# Editing a nanobody against a hydrogenase maturation protease

## The starting design

The target is a hydrogenase maturation protease from Thermoplasmata, or possibly one domain of it, and the binder is a nanobody. Every structure and change in binding described here is predicted by computation, and none is measured.

Target sequence: MSKIIVGVGNPLLGNDGIGIIIADMLRDMFKDIYYDIKIESSMAGGIEICEMIAGFDFAIIIDAYMGENEGNVRELSIDEYEGRVSHDVNFASAYNTLKNYIKMPELRIIGIEISDVDFGEISEEVKKAIPVVLNKIEEIMREKNACRES

Starting nanobody: QVQLQESGGGLVQTGGSLRLSCKASGRTSILKEFAWSRQAPGKQREFVASIKVRNGSTYYSGSVKGRFTVSRDNAKETVYLQMNDLKPEDSAVYYCAALRVLYDGYSYEQIIYWGRGTQVTVSS

This is the structural model for those sequences.
Amino acid sequence: MSKIIVGVGNPLLGNDGIGIIIADMLRDMFKDIYYDIKIESSMAGGIEICEMIAGFDFAIIIDAYMGENEGNVRELSIDEYEGRVSHDVNFASAYNTLKNYIKMPELRIIGIEISDVDFGEISEEVKKAIPVVLNKIEEIMREKNACRES
Amino acid sequence: QVQLQESGGGLVQTGGSLRLSCKASGRTSILKEFAWSRQAPGKQREFVASIKVRNGSTYYSGSVKGRFTVSRDNAKETVYLQMNDLKPEDSAVYYCAALRVLYDGYSYEQIIYWGRGTQVTVSS
Repeated sequence: MSKIIVGVGNPLLGNDGIGIIIADMLRDMFKDIYYDIKIESSMAGGIEICEMIAGFDFAIIIDAYMGENEGNVRELSIDEYEGRVSHDVNFASAYNTLKNYIKMPELRIIGIEISDVDFGEISEEVKKAIPVVLNKIEEIMREKNACRES
Repeated sequence: QVQLQESGGGLVQTGGSLRLSCKASGRTSILKEFAWSRQAPGKQREFVASIKVRNGSTYYSGSVKGRFTVSRDNAKETVYLQMNDLKPEDSAVYYCAALRVLYDGYSYEQIIYWGRGTQVTVSS
């Protein structure tokens, strides 16, 4: 089973870099534990992310979304996810179109709520989301491996 | 539509000072924040300092706080970086950046405009 994790964001833009930070942390954490997972960081928009995950069996997307409860962590449905897509195509539309023509993965989306986008570093509230996201991803990975290990 | 032009780089001795300028032109009214970043050979581009357009609030990386000052002259559409007590590790190409954020209540988009960069070299 092929698996990919994509952290999305821009590391120069404070809270918008949280997906990239988490992907970097996961790459270090998983390097000697899981050998069948690809971990990528991307500043790309929605259709580029769809192309990146195409052909995999399972994918996790880690991304920020705008809201008022900074640091909140939610698993998002594909319809709730409003990633950094161009005005022409959003992620949900691209994913649902492509899965009619090519192999698209089973998808889990982990969103971190942010309230602002500025140059600089992530806020203390967003930093507190990191262990929550890491624990959730480890839980997902155990679920996927438990089904295969017997 | 937005163009940024840096100037003021050069060669300076350790402990010296330089002042960088960034002239913004085009549709500058849509910009919310300006920043300086830098990139040394073989290293990743790193954040240096920023200034918000609306209220003039500033933010500095830990490596430059207390030595560098970012400021803005709204009438001249110019952002400055005053660099004091320069060290050899401050040697880099310095880039001006400007941020636009579009948020319609459902999704957001950020656009960063970059300048060409200006070289700063600090000798011992």

Residues are numbered sequentially along each chain, without an antibody numbering scheme.

The nanobody sits over a target loop running from Val117 to Glu121. Binder residues Glu33, Ala35, Phe47, Ala97, Leu99 and Ile112 surround the loop's Phe119, while Lys32 and Lys52 pair with its Asp118. The binder's third complementarity-determining region (CDR3) also reaches target Leu13, Asp16, Met66 and Arg84.

Each mutant carries one edit and is compared with the parent sequence, the best design up to that point.

## Leu99 to Met

The Leu99 to Met substitution greatly reduces predicted affinity for the target. In CDR3, leucine lies against target Leu13, Val117, Asp118 and Phe119, whereas the mutant cannot be placed reliably on the target. Methionine is also hydrophobic, but longer and more flexible, so leucine's compact shape probably matters. Leucine stays.

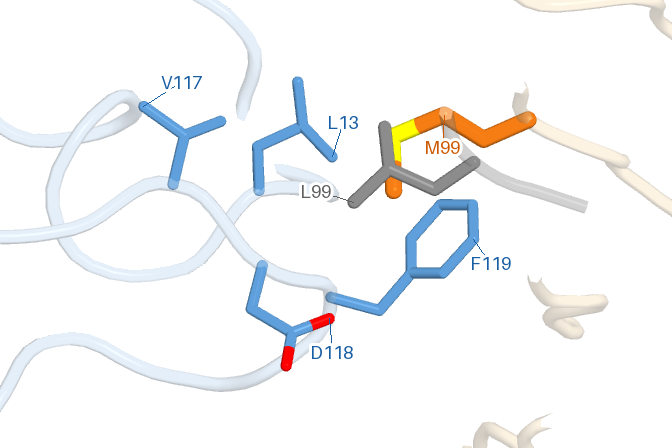
Leu99 to Met beside target Leu13, Val117, Asp118 and Phe119, with the old side chain gray, the new one orange and target residues blue. In every panel, a dashed line is a polar contact in that particular model; a bond that most other predictions lack is treated as absent in the text.

## Leu102 to Ile

With Leu102 to Ile, predicted binding goes up. Neither side chain at this CDR3 position keeps a lasting contact with the target, although binder Tyr106 now rests against target Met66. Isoleucine branches closer to the backbone and may influence the loop's shape, but the contacts do not establish this. The mutant becomes the parent sequence.

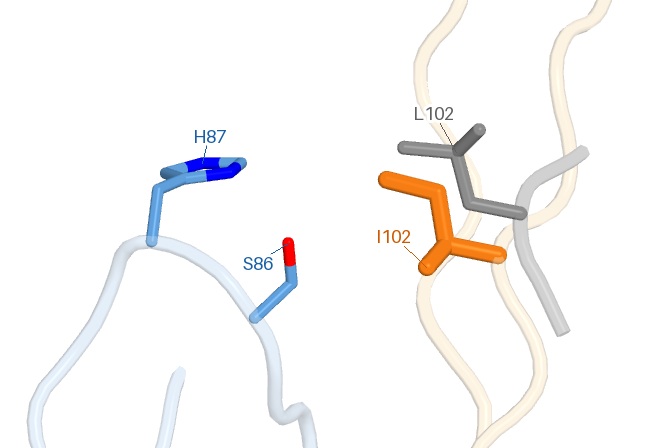
Leu102 to Ile, with target Ser86 and His87.

## Tyr106 to Arg

When introduced into this binder, Tyr106 to Arg has little effect on predicted binding. The CDR3 tyrosine lies against target Tyr65, Met66 and Glu80 and hydrogen-bonds to the Glu80 backbone. Arginine trades these contacts for a salt bridge with Glu80, but approaches the like charge of target Arg74. Both residues make a backbone-to-backbone hydrogen bond with Met66, and binder Ser50 newly touches target Phe119. Gains and losses appear to cancel, and tyrosine is retained.

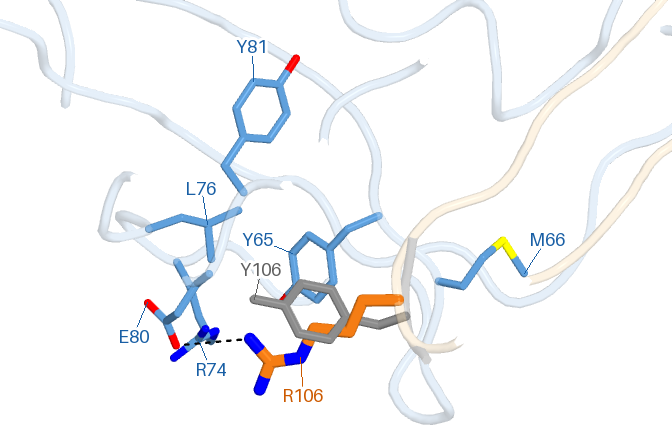
Tyr106 to Arg, with target Tyr65, Met66, Arg74 and Glu80.

## Lys32 to Arg

The Lys32 to Arg variant loses much of its predicted affinity. Arginine preserves this CDR1 position's salt bridge with target Asp118, but not its hydrogen bond to the backbone of target Val117. Binder Tyr106 also loses its packing against target Tyr65 and Met66. Positive charge alone seems insufficient, perhaps because lysine's small tip fits where arginine's broad one cannot. The edit is dropped.

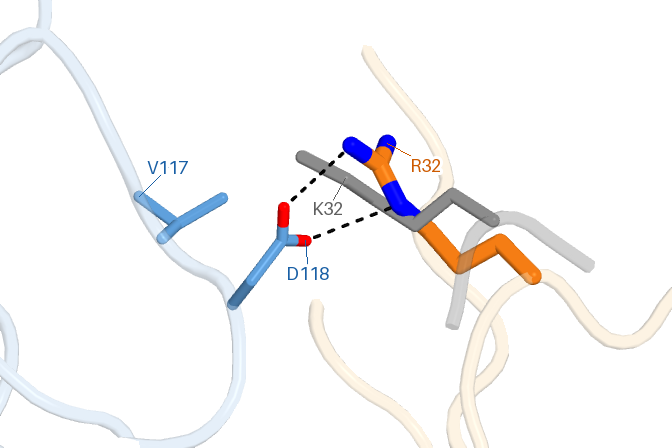
Lys32 to Arg, with target Val117 and Asp118.

## Tyr108 to Phe

Applied to the parent sequence, Tyr108 to Phe strongly disfavors binding in the model. This CDR3 tyrosine hydrogen-bonds to target Asp16 and Arg84 and nestles among Ala64, Tyr65, Met66, Ile114 and Val117. In the mutant, the binder shifts: phenylalanine meets target Ile21, Met25, Ile122, Lys127 and Ile130, and binder Lys32 loses its salt bridge. Since only a hydroxyl is removed, its hydrogen bonds probably help fix the binder's position. Tyrosine stays.

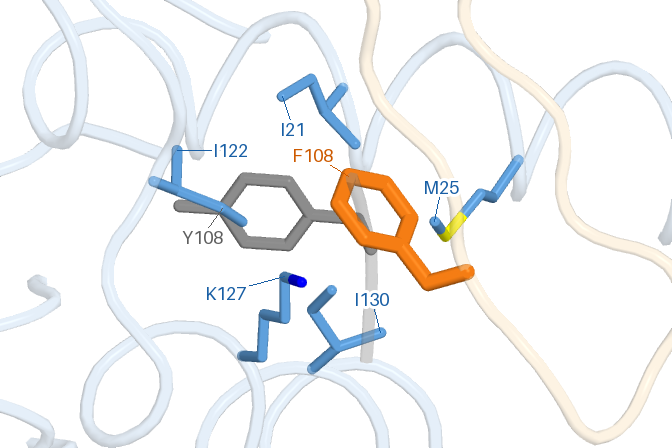
Tyr108 to Phe, with the old binder laid onto the new pose, beside target Ile21, Met25, Ile122, Lys127 and Ile130.

## Asp104 to Ser

The Asp104 to Ser substitution enhances predicted affinity. Aspartate places a negative charge in CDR3 close to target Glu82, whereas neutral serine only grazes that residue. Relief of repulsion is the likely benefit, and it comes despite the loss of packing between binder Tyr106 and target Met66. This mutant is the new parent sequence.

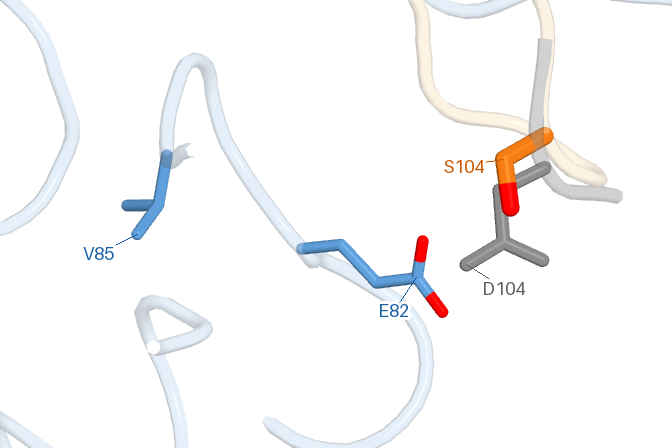
Asp104 to Ser, with target Glu82 and Val85.

## Gln110 to Pro

With Gln110 to Pro, computed binding goes up. Proline keeps this CDR3 position against target Leu13 but gives up glutamine's hydrogen bond to target Asp16. Meanwhile, binder Tyr108 gains contact with target Tyr65. Proline restricts the backbone and may hold the loop in a shape worth more than the lost bond. The edit is carried forward.

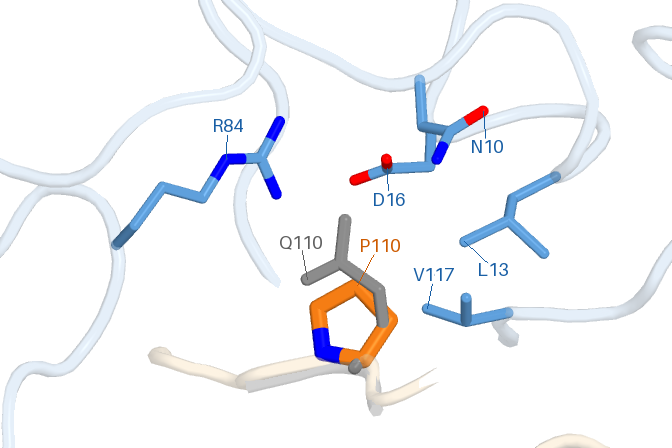
Gln110 to Pro, with target Asn10, Leu13, Asp16, Arg84 and Val117.

## Ser107 to Gly

In this binder, Ser107 to Gly leaves predicted binding about the same. The CDR3 serine hydrogen-bonds to target Glu82. Glycine does so through its backbone, as does binder Tyr106 in this mutant, which may compensate for the missing hydroxyl. The parent sequence is unchanged.

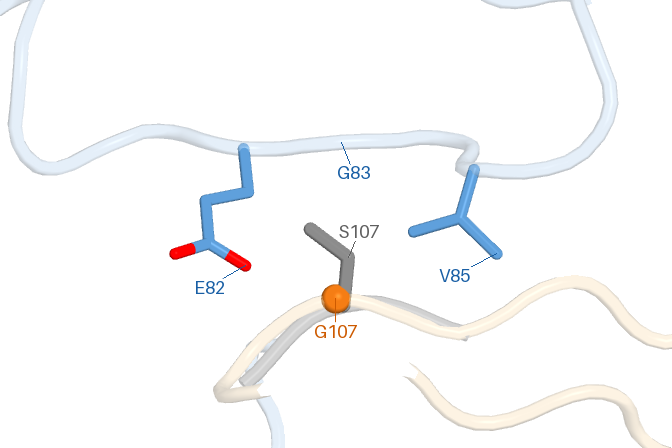
Ser107 to Gly, with target Glu82, Gly83 and Val85.

## Ser29 to Phe

The Ser29 to Phe variant roughly keeps its predicted affinity. Neither residue at this CDR1 position engages the target consistently, so the added ring apparently has nothing to bury itself against. Serine is retained.

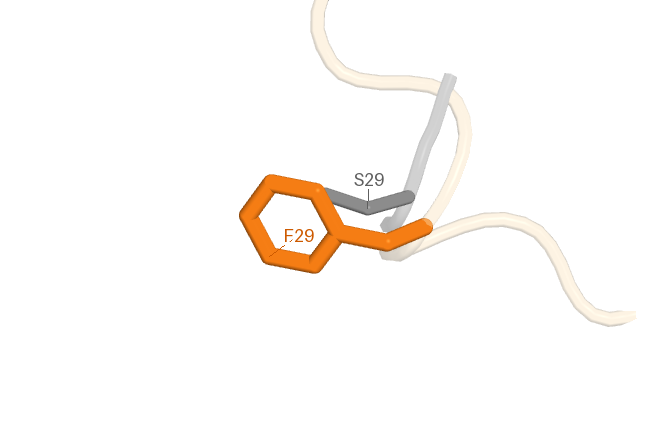
Ser29 to Phe, with no target residue near enough to draw.

## Leu99 to Arg

Applied to the parent sequence, Leu99 to Arg is predicted to disfavor binding strongly. Arginine still touches target Phe119 but loses leucine's contact with Leu13. It forms a salt bridge with target Asp118 and a hydrogen bond to the Val117 backbone, the very bonds that binder Lys32 now loses. Arginine thus seems to displace an existing partner. As with methionine, a longer side chain appears to fit poorly, and leucine stays.

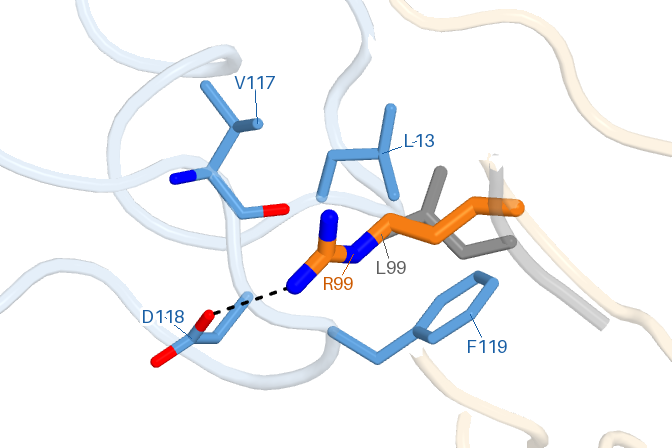
Leu99 to Arg, with target Leu13, Val117, Asp118 and Phe119.

## Ile112 to Trp

The Ile112 to Trp substitution sharply reduces computed affinity. The CDR3 isoleucine touches target Leu13 and Phe119, but the model finds no dependable arrangement for the mutant complex. Tryptophan is plausibly too bulky for this hydrophobic space. The edit is discarded.

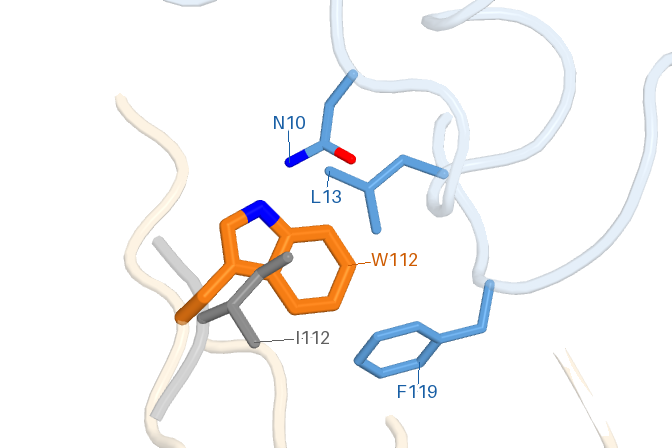
Ile112 to Trp, with the variant laid onto the earlier pose, beside target Asn10, Leu13 and Phe119.

## Tyr108 to Ile

With Tyr108 to Ile, predicted binding falls steeply. Isoleucine still touches target Met66 and Val117 and makes a backbone hydrogen bond with target Ser86. However, it loses the bonds to Asp16 and Arg84 and much of tyrosine's packing. Together with the phenylalanine mutant, this suggests that hydrophobicity cannot replace a polar tip here. Tyrosine remains.

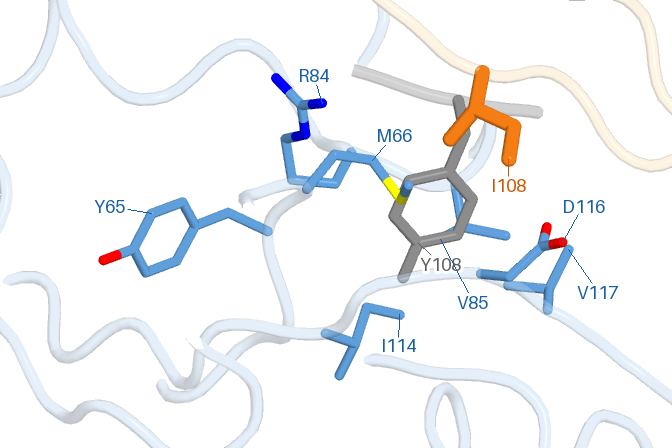
Tyr108 to Ile, with target Tyr65, Met66, Arg84, Ile114 and Val117.

## Ser107 to His

Introduced into this binder, Ser107 to His has little effect on modelled binding. Histidine keeps the hydrogen bond to target Glu82 and also leans against it, while binder Glu109 loses contact with target Val85. Serine, glycine and histidine all bond to Glu82, which may explain this position's tolerance. Serine is kept.

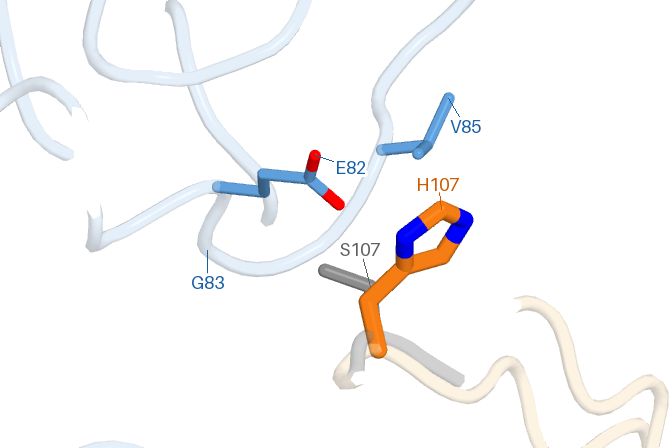
Ser107 to His, with target Glu82, Gly83 and Val85.

## Lys52 to Arg

The Lys52 to Arg variant keeps about the same predicted affinity. Arginine preserves this CDR2 position's salt bridge with target Asp118, although it loses lysine's packing there and binder Tyr59 no longer touches target Gly120. Unlike position 32, this site seems to accept either positive side chain. The edit is not adopted.

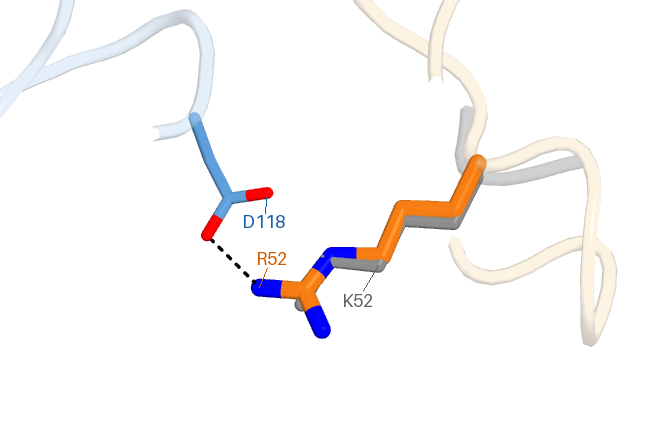
Lys52 to Arg, with target Asp118.

## Glu33 to Tyr

Applied to the parent sequence, Glu33 to Tyr strongly disfavors predicted binding. The CDR1 glutamate sits near the like charge of target Asp118, but it also lies against Asp118 and Phe119 and hydrogen-bonds to the Phe119 backbone. The mutant has no trustworthy placement, so the cause is uncertain. Losing that bond or crowding the loop may outweigh any relief of repulsion. Glutamate stays.

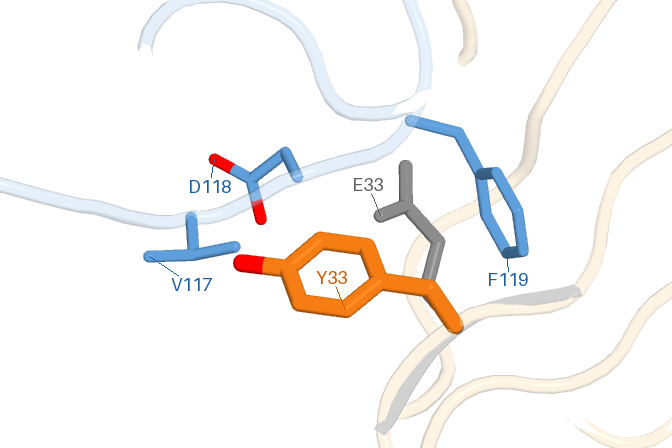
Glu33 to Tyr, with the variant laid onto the earlier pose, beside target Val117, Asp118 and Phe119.

## The resulting design

The best design combines Leu102 to Ile, Asp104 to Ser and Gln110 to Pro, all in CDR3. Its predicted binding is far better than that of the starting design, although confidence in the modelled interface is only moderate.

Final nanobody: QVQLQESGGGLVQTGGSLRLSCKASGRTSILKEFAWSRQAPGKQREFVASIKVRNGSTYYSGSVKGRFTVSRDNAKETVYLQMNDLKPEDSAVYYCAALRVIYSGYSYEPIIYWGRGTQVTVSS

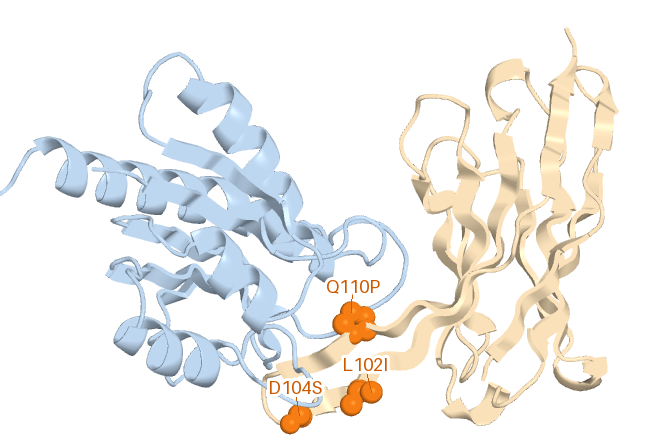
The final complex, with the target pale blue, the binder pale orange and the side chains that differ from the start as orange spheres.

## What this target wants from a binder

The predictions favor compact, branched hydrophobic side chains against target Leu13 and Phe119, supplied by binder Leu99 and Ile112. They favor tyrosine at binder position 108, where it both packs and hydrogen-bonds to target Asp16 and Arg84. Along the target's Val117 to Phe119 loop, they favor binder Lys32 and Glu33, which bond to the backbone, with either lysine or arginine at position 52 facing Asp118.

Around these anchors, the model prefers isoleucine at binder position 102, proline at 110 and neutral serine at 104, near target Glu82. Positions 29, 106 and 107 tolerate the replacements tried, without clear gain.

The predictions argue against lengthening or enlarging binder residues 32, 33, 99 and 112, removing the hydroxyl of Tyr108, or placing a negative charge beside target Glu82.